Edits to a nanobody against a phage head-tail adaptor

The most distinctive residue of this site is a glutamate on a target helix, one turn beyond a phenylalanine: a negative charge next to a greasy ring. The target is a phage head-tail adaptor, a protein that helps join a phage's head to its tail.

Target sequence: MPFYKQGITDIPTYNDGKFRLFEICQTKTTNVIDYLKDTGKDIWFEELSISDRLKFEAEDRKKKITYKIRIPQIKEITSLNVVKIGNIYHKVYNTYHFTNKNGYKQTDLTLELYPRARLEEEINDKN
Starting binder, a nanobody: QVQLVESGGGLVQAGGSLRLSCAASGSISDFFLMGWYRQAPGKQREVVATSIGFKNTFYADSVKGRFTISRDNDKNTVDLQMNNLKPEDTADYYCRALSVSLPEGELDYWGQGTQVTVSS

Structure prediction before any mutation:
Amino acid sequence: MPFYKQGITDIPTYNDGKFRLFEICQTKTTNVIDYLKDTGKDIWFEELSISDRLKFEAEDRKKKITYKIRIPQIKEITSLNVVKIGNIYHKVYNTYHFTNKNGYKQTDLTLELYPRARLEEEINDKN
Amino acid sequence: QVQLVESGGGLVQAGGSLRLSCAASGSISDFFLMGWYRQAPGKQREVVATSIGFKNTFYADSVKGRFTISRDNDKNTVDLQMNNLKPEDTADYYCRALSVSLPEGELDYWGQGTQVTVSS
């Protein structure tokens, strides 16, 4: 009898939404300005619970955590990336790369509000 | 250019129920947070309930089990079902919606408020 090598229980699903991945870049002008370069990559995710929601609402902080999300593992995503969910831009605040109990490689992203994003096309007219 | 319009406030006896509704209108349709806050006379504004992202909700401890927030992203509405109301729930209730849009940055909108009075 052949051996069955795999269980099919607890297969990760990434159905809560998708994000567009951006890279933070800098202008080469005298006044250095951050801007977002579109990578063209869309990644589907699962939304995770935010354990510090009261902290987010109760304190006047410079950084506001917006989402915690789980994706298939992508080690290239760092705090130098921004993700767009719907029409809202979020900076990657933290990444956690791991293998879950069933052997699936995953990445958790903690996202924060990124309110002052400028797109590459908004500054390339100066060239 | 977003207006938040609250409705549903009023006077109700203790133990009663009210449903607050808030509609966002205007050019912005994508809010990562919509929620309800309240301010009683002589007190600071406090969070009552918020809906964040796709699956996260928050409730103040004082309203857990009695209040239910619901959000309709297609209509850009957020409702607060308030059951088993107590005199301590008497306050002005404010709708909030938070987004980010390029190039404006953070967009934090508040409604004008609706009064809820709970009599003994």

Residues are numbered sequentially along each chain as shown, not by an antibody scheme. The glutamate is E59, and D52, K55 and F56 share its helical surface. Beside them lie strands carrying D16, F45, E47, Y67, I88 and L113, and loops that include S49, I50, R61, K64 and the stretch from Y114 to A117. The site therefore mixes acids, bases and hydrophobic patches. No laboratory measurement enters here: structures and binding effects alike are computational predictions, and whether any of these designs really binds is unknown. The starting design has no modelled pose that can be trusted, so its contacts cannot be read. It serves as the first running best.

Trial 1 changes F54, in the binder's CDR2, to proline: F54P. Now, when it comes to F54P, predicted binding to the target gets worse. Neither the phenylalanine nor the proline sits in a reliable pose, so the contacts cannot explain the result. Proline's rigid ring, which restricts the loop's backbone, may be part of the reason. The starting design remains the running best.

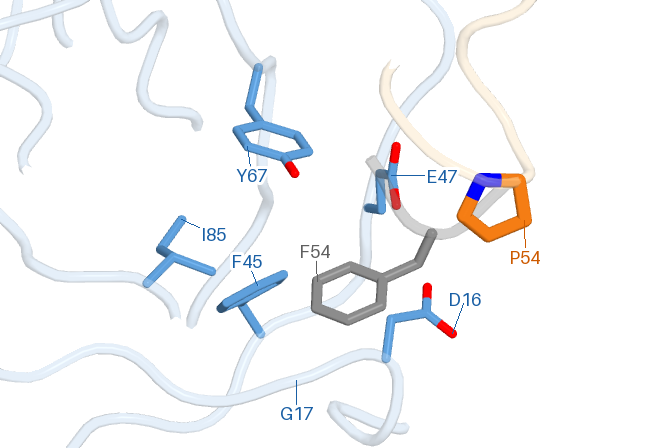
Close-up of F54P with target residues D16, G17, F45, E47, Y67 and I85; the old side chain is gray, the new one orange and the target's residues blue. Only one of the repeated predictions is pictured each time, with dashes for its possible hydrogen bonds; the text goes by what most predictions agree on, which may be fewer bonds.

Trial 2 changes F32, in CDR1, to methionine: F32M. Grafting F32M onto the running best is predicted to loosen its grip on the target. Again neither version has a dependable pose, so no contact can be blamed. Methionine is hydrophobic like phenylalanine but lacks the flat aromatic ring, and that loss may matter here. The edit is dropped.

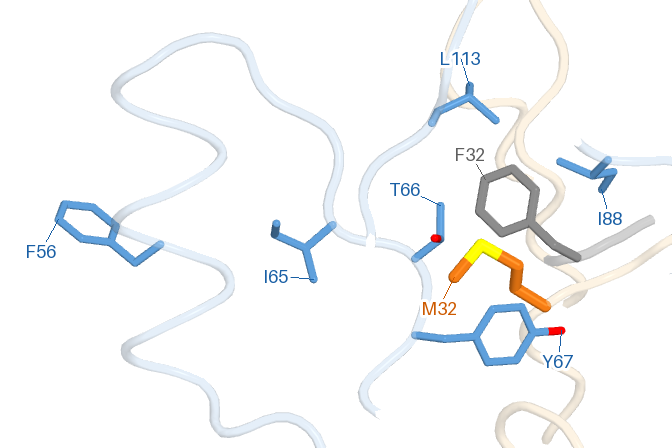
Close-up of F32M with target residues F56, I65, T66, Y67, I88 and L113.

Trial 3 makes two CDR2 edits together, F54L + F58L. As a variant of the running best, the doubly edited design is predicted to be a stronger binder of the target. The model now has readable contacts: L54 nestles among the target's D16, F45, E47 and Y67, with its backbone hydrogen-bonded to E47, while L58 lies against K55, F56 and E59. Leucine's compact, greasy side chain plausibly suits these surfaces, but the trial cannot say which edit matters more. Both are carried forward.

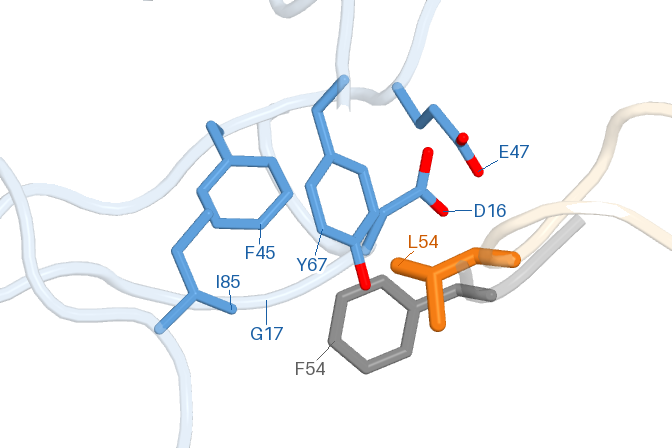
Close-up of F54L with target residues D16, G17, F45, E47, Y67 and I85.

Trial 4 returns to position 54 with a tyrosine: L54Y. If the binder is given L54Y, it will likely bind the target no differently, according to the prediction. Y54 keeps every contact of L54, including the backbone hydrogen bond to E47, and adds I85. The pocket seems to accept a larger aromatic side chain without rewarding it. The running best keeps L54.

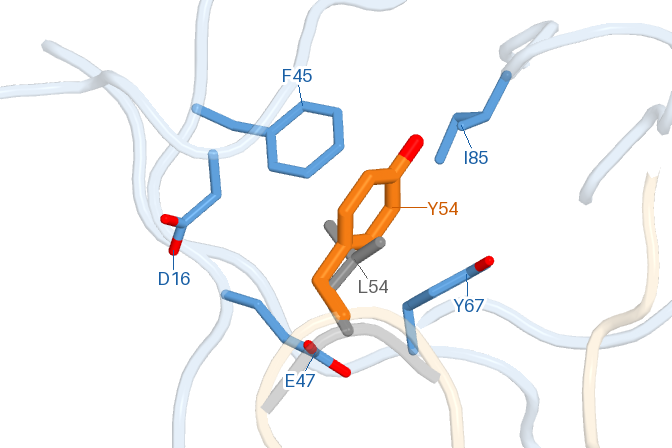
Close-up of L54Y with target residues D16, F45, E47, Y67 and I85.

Trial 5 changes L102, in CDR3, to isoleucine: L102I. The edit is predicted to be neutral, relative to the running best, for binding the target. L102 touches Y89, P115 and A117; I102 keeps Y89 and A117 but loses P115. Elsewhere the binder's D30 gains contact with N87 and I88. The two side chains are equal in size and both hydrophobic, which fits the small effect. The running best is unchanged.

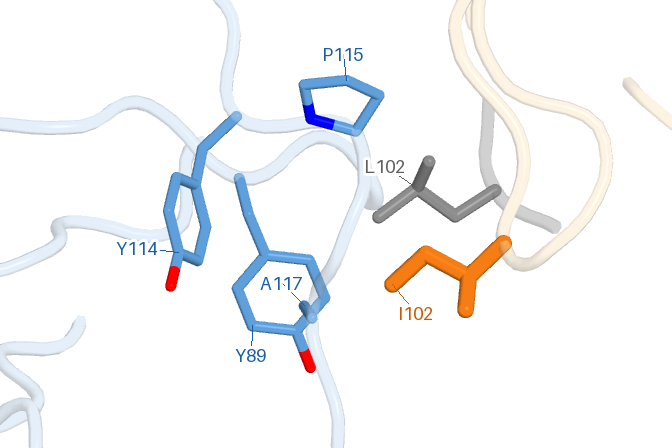
Close-up of L102I with target residues Y89, Y114, P115 and A117.

Trial 6 pairs a CDR2 edit with a CDR3 edit, I52Y + L102N. Now, when it comes to this pair, predicted binding to the target stays about where it was. I52 rests on the target's K55, whereas Y52 moves to I50 and hydrogen-bonds to its backbone. N102 gives up Y89 and P115 but hydrogen-bonds to the backbone of A117. Meanwhile the binder's L33 and Y37 lose their contacts with E59, and D30 and F32 gain others. The gains and losses may simply offset each other, and the pair does not separate the two edits. Neither is kept.

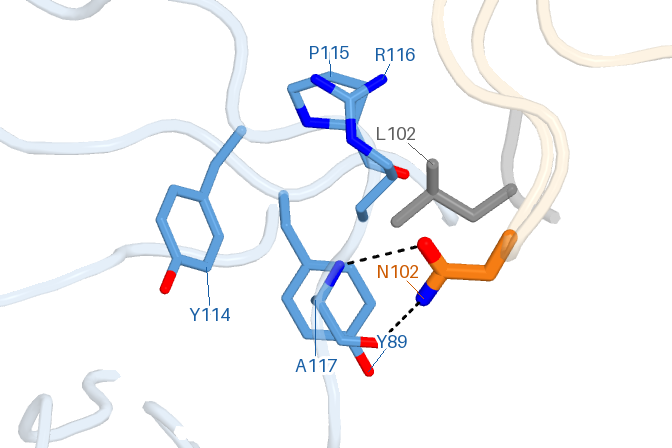
Close-up of L102N with target residues Y89, Y114, P115, R116 and A117.

Trial 7 changes N56, in CDR2, to leucine: N56L. Grafting N56L onto the running best is predicted to loosen its grip on the target by a large margin. The asparagine side chain hydrogen-bonds to E47 and to the backbone of L48 and I50, and it also touches S49 and K55. With L56 the model no longer settles on a trustworthy pose. Leucine is close to asparagine in size but cannot form side-chain hydrogen bonds, the likeliest reason for the drop. N56 stays.

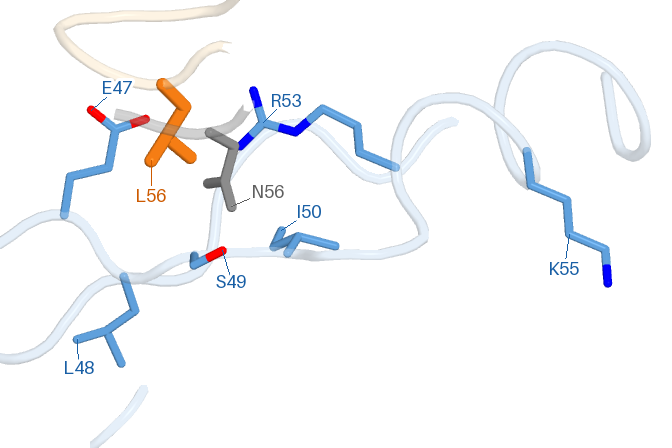
Close-up of N56L with target residues E47, L48, S49, I50, R53 and K55.

Trial 8 puts phenylalanine back at position 54: L54F. As a variant of the running best, the L54F design is predicted to be about as effective a binder of the target. F54 holds the same contacts as L54, backbone hydrogen bond included, and also reaches I85, just as Y54 does. This design differs from the start only by F58L, so that edit probably supplies most of the gain seen with the earlier pair. L54 is retained.

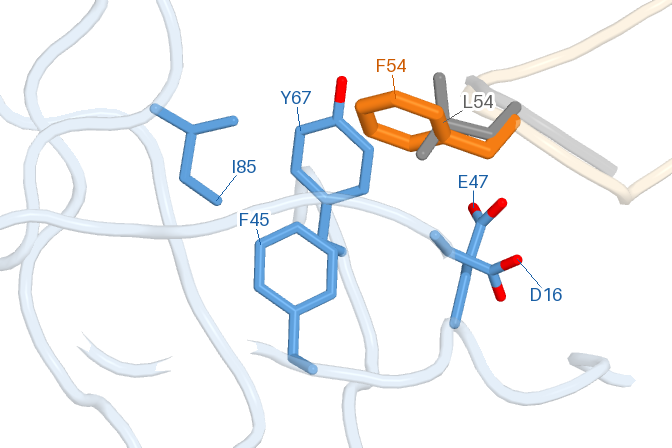
Close-up of L54F with target residues D16, F45, E47, Y67 and I85.

Trial 9 changes P103, in CDR3, to glycine: P103G. If the binder is given P103G, it will likely bind the target much better, the prediction says. P103 has no lasting contact with the target; G103 forms a backbone-to-backbone hydrogen bond with P115. Nearby, L102 reaches L119, and in CDR1 D30 meets N87 and I88. Glycine has no side chain and a freer backbone than proline, which may let the loop settle against the target. The edit is carried forward.

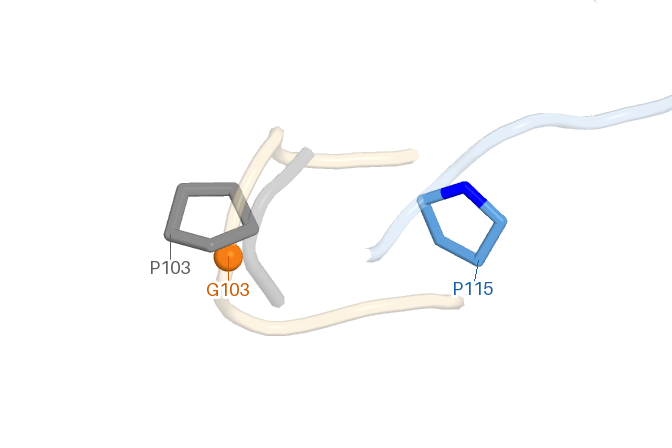
Close-up of P103G, with the old binder laid onto the new pose and target residue P115 drawn.

Trial 10 changes L33, in CDR1, to methionine: L33M. The edit is predicted to be neutral, relative to the running best, for binding the target. Both side chains make the same contact, lying against E59. They are similar in size and both hydrophobic, so a small effect is unsurprising. L33 stays.

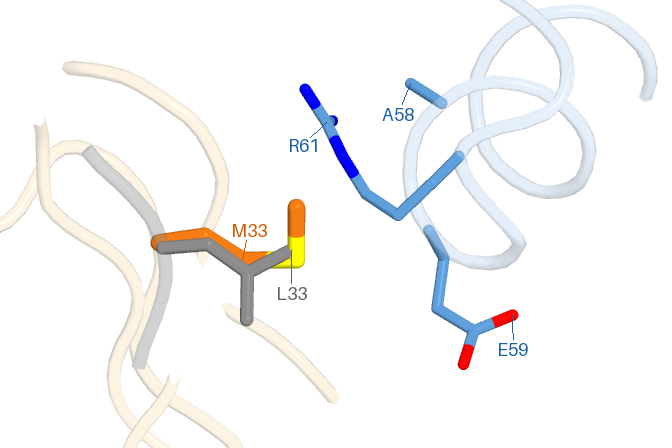
Close-up of L33M with target residues A58, E59 and R61.

Trial 11 revisits position 56 with aspartate: N56D. Now, when it comes to N56D, predicted binding to the target gets worse. D56 gains a salt bridge with K55 and a hydrogen bond to S49, and keeps one to the backbone of I50. It loses the hydrogen bonds to E47 and to the backbone of L48. Aspartate is nearly the same size as asparagine but negatively charged, so an unfavorable charge near E47 probably outweighs the new salt bridge. N56 stays again.

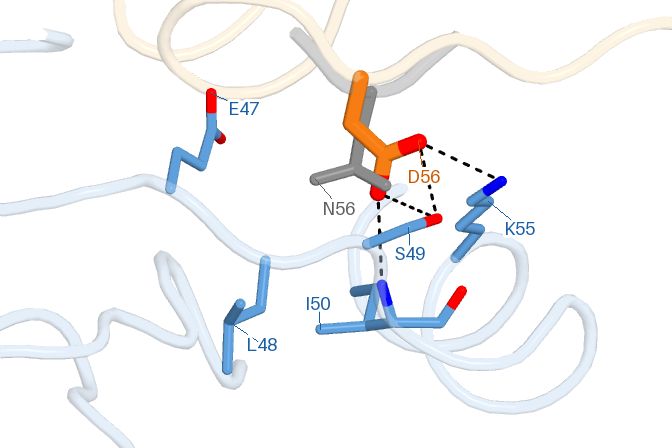
Close-up of N56D with target residues E47, L48, S49, I50 and K55.

Trial 12 changes R96, at the start of CDR3, to lysine: R96K. Grafting R96K onto the running best is predicted to loosen its grip on the target. R96 forms a salt bridge with E59 and hydrogen-bonds to its backbone; K96 keeps the positive charge but makes only marginal contact with E59. A new salt bridge between the binder's D108 and R61 does not appear to compensate. Charge alone seems insufficient here, and arginine's larger, multiply hydrogen-bonding head group may be what counts. R96 is kept.

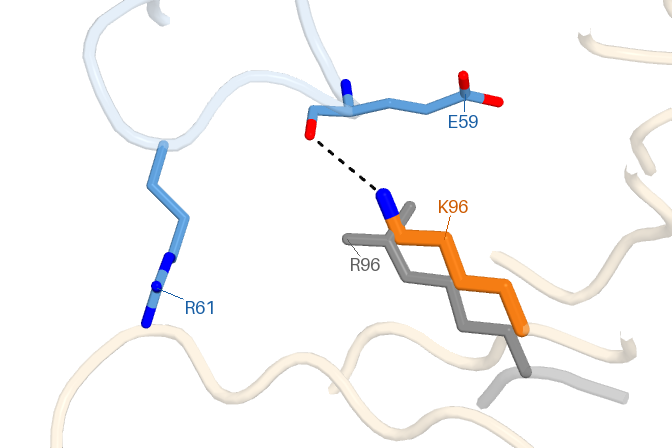
Close-up of R96K with target residues E59 and R61.

Trial 13 tests L102N alone, now beside G103. As a variant of the running best, the L102N design is predicted to be about as effective a binder of the target. L102 touches L36, Y89, A117 and L119; N102 keeps only A117, adding a hydrogen bond to its backbone. The binder's E106 also picks up contact with K64. A polar contact may be standing in for lost hydrophobic ones. L102 remains.

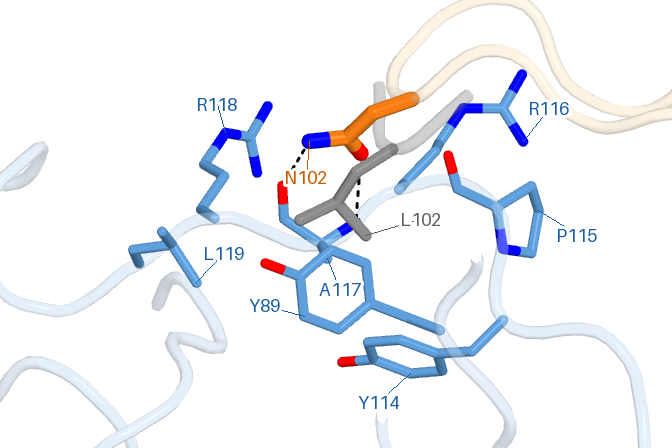
Close-up of L102N with target residues Y89, Y114, P115, R116, A117, R118 and L119.

Trial 14 changes E106, in CDR3, to valine: E106V. If the binder is given E106V, it will likely bind the target worse, by the model's estimate. E106 forms salt bridges with R61 and K64 and also touches L113. V106 has only a slight contact with P115. Swapping an acid for an uncharged side chain leaves two target bases without their partner, a probable reason for the loss. E106 is retained.

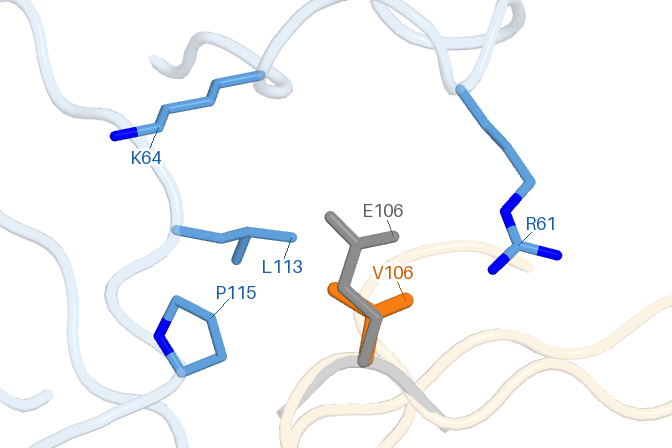
Close-up of E106V with target residues R61, K64, L113 and P115.

Trial 15 changes V100, in CDR3, to alanine: V100A. The edit is predicted to be beneficial, relative to the running best, for binding the target. V100 touches I88, L113 and P115, whereas A100 keeps only L113. The contacts do not explain a gain that comes with fewer of them; a smaller side chain may ease the fit of the loop, but that is only a guess. The edit is carried forward.

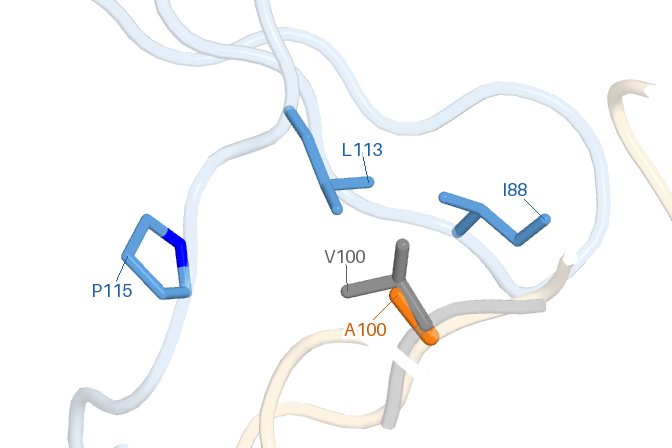
Close-up of V100A with target residues I88, L113 and P115.

Trial 16 combines a CDR2 edit with a CDR3 edit, L58F + L98I. Now, when it comes to this pair, predicted binding to the target gets worse. F58 touches K55 and F56 as L58 does, and I98 stays on R61 as L98 does. Elsewhere F32 loses R61, and the binder's R96 comes close to that same target arginine, where like charges repel. That may contribute, but the two edits cannot be told apart. Neither is kept.

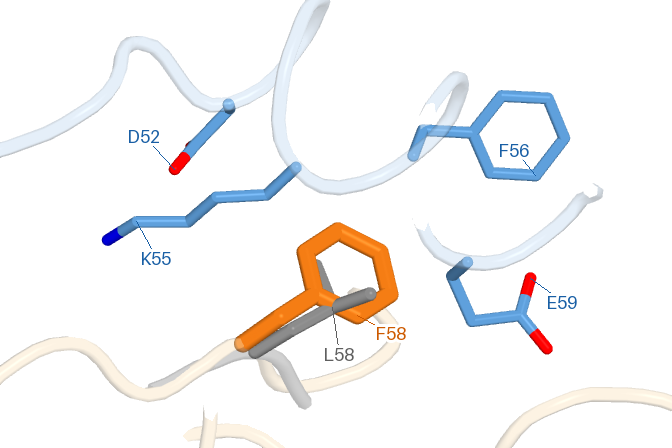
Close-up of L58F with target residues D52, K55, F56 and E59.

The overall best is therefore the design from trial 15, which carries L54, L58, A100 and G103. It is predicted to bind far better than the start, and its modelled interface is confident.

Best design: QVQLVESGGGLVQAGGSLRLSCAASGSISDFFLMGWYRQAPGKQREVVATSIGLKNTLYADSVKGRFTISRDNDKNTVDLQMNNLKPEDTADYYCRALSASLGEGELDYWGQGTQVTVSS

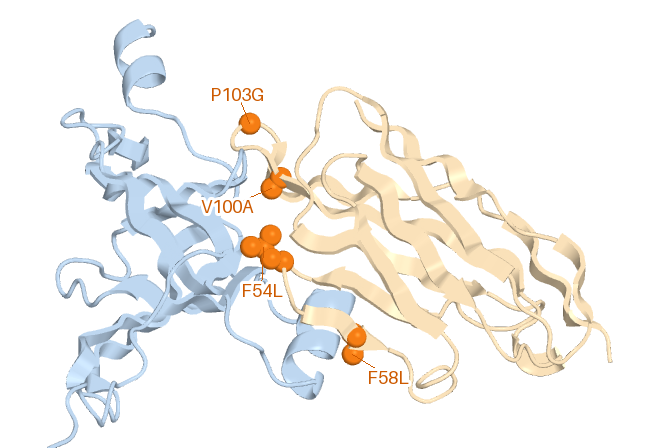
The whole final complex, with the target pale blue, the binder pale orange and the side chains that differ from the start shown as orange spheres.

What this target wants, as far as the predictions go, is a binder that answers its charges precisely and keeps its loops compact. At position 96 they favor arginine, facing E59; lysine is not an adequate substitute. At 106 they favor an acid, between R61 and K64. At 56 they favor asparagine, whose neutral, polar side chain serves E47 and the nearby backbone; both a greasy and an acidic replacement are predicted to do worse.

Other positions are more forgiving. Position 54 accepts leucine, phenylalanine or tyrosine, while proline fared worse in the one background tested. Position 102 accepts leucine, isoleucine or asparagine, and 33 accepts leucine or methionine. At 58 leucine looks better than phenylalanine, though the second test of that swap also altered 98. An aromatic residue at 32 is favored over methionine, but only from a comparison without a reliable pose.

In CDR3, the predictions favor glycine over proline at 103 and alanine over valine at 100, the latter without a clear explanation from contacts. The binder's D30, Y37, K55 and K64 also contact the target in the final model, but they were never varied, so their importance remains open. The main things to avoid are breaking the charge pairs, losing the hydrogen bonds of N56, and judging an edit merely by how many contacts it makes.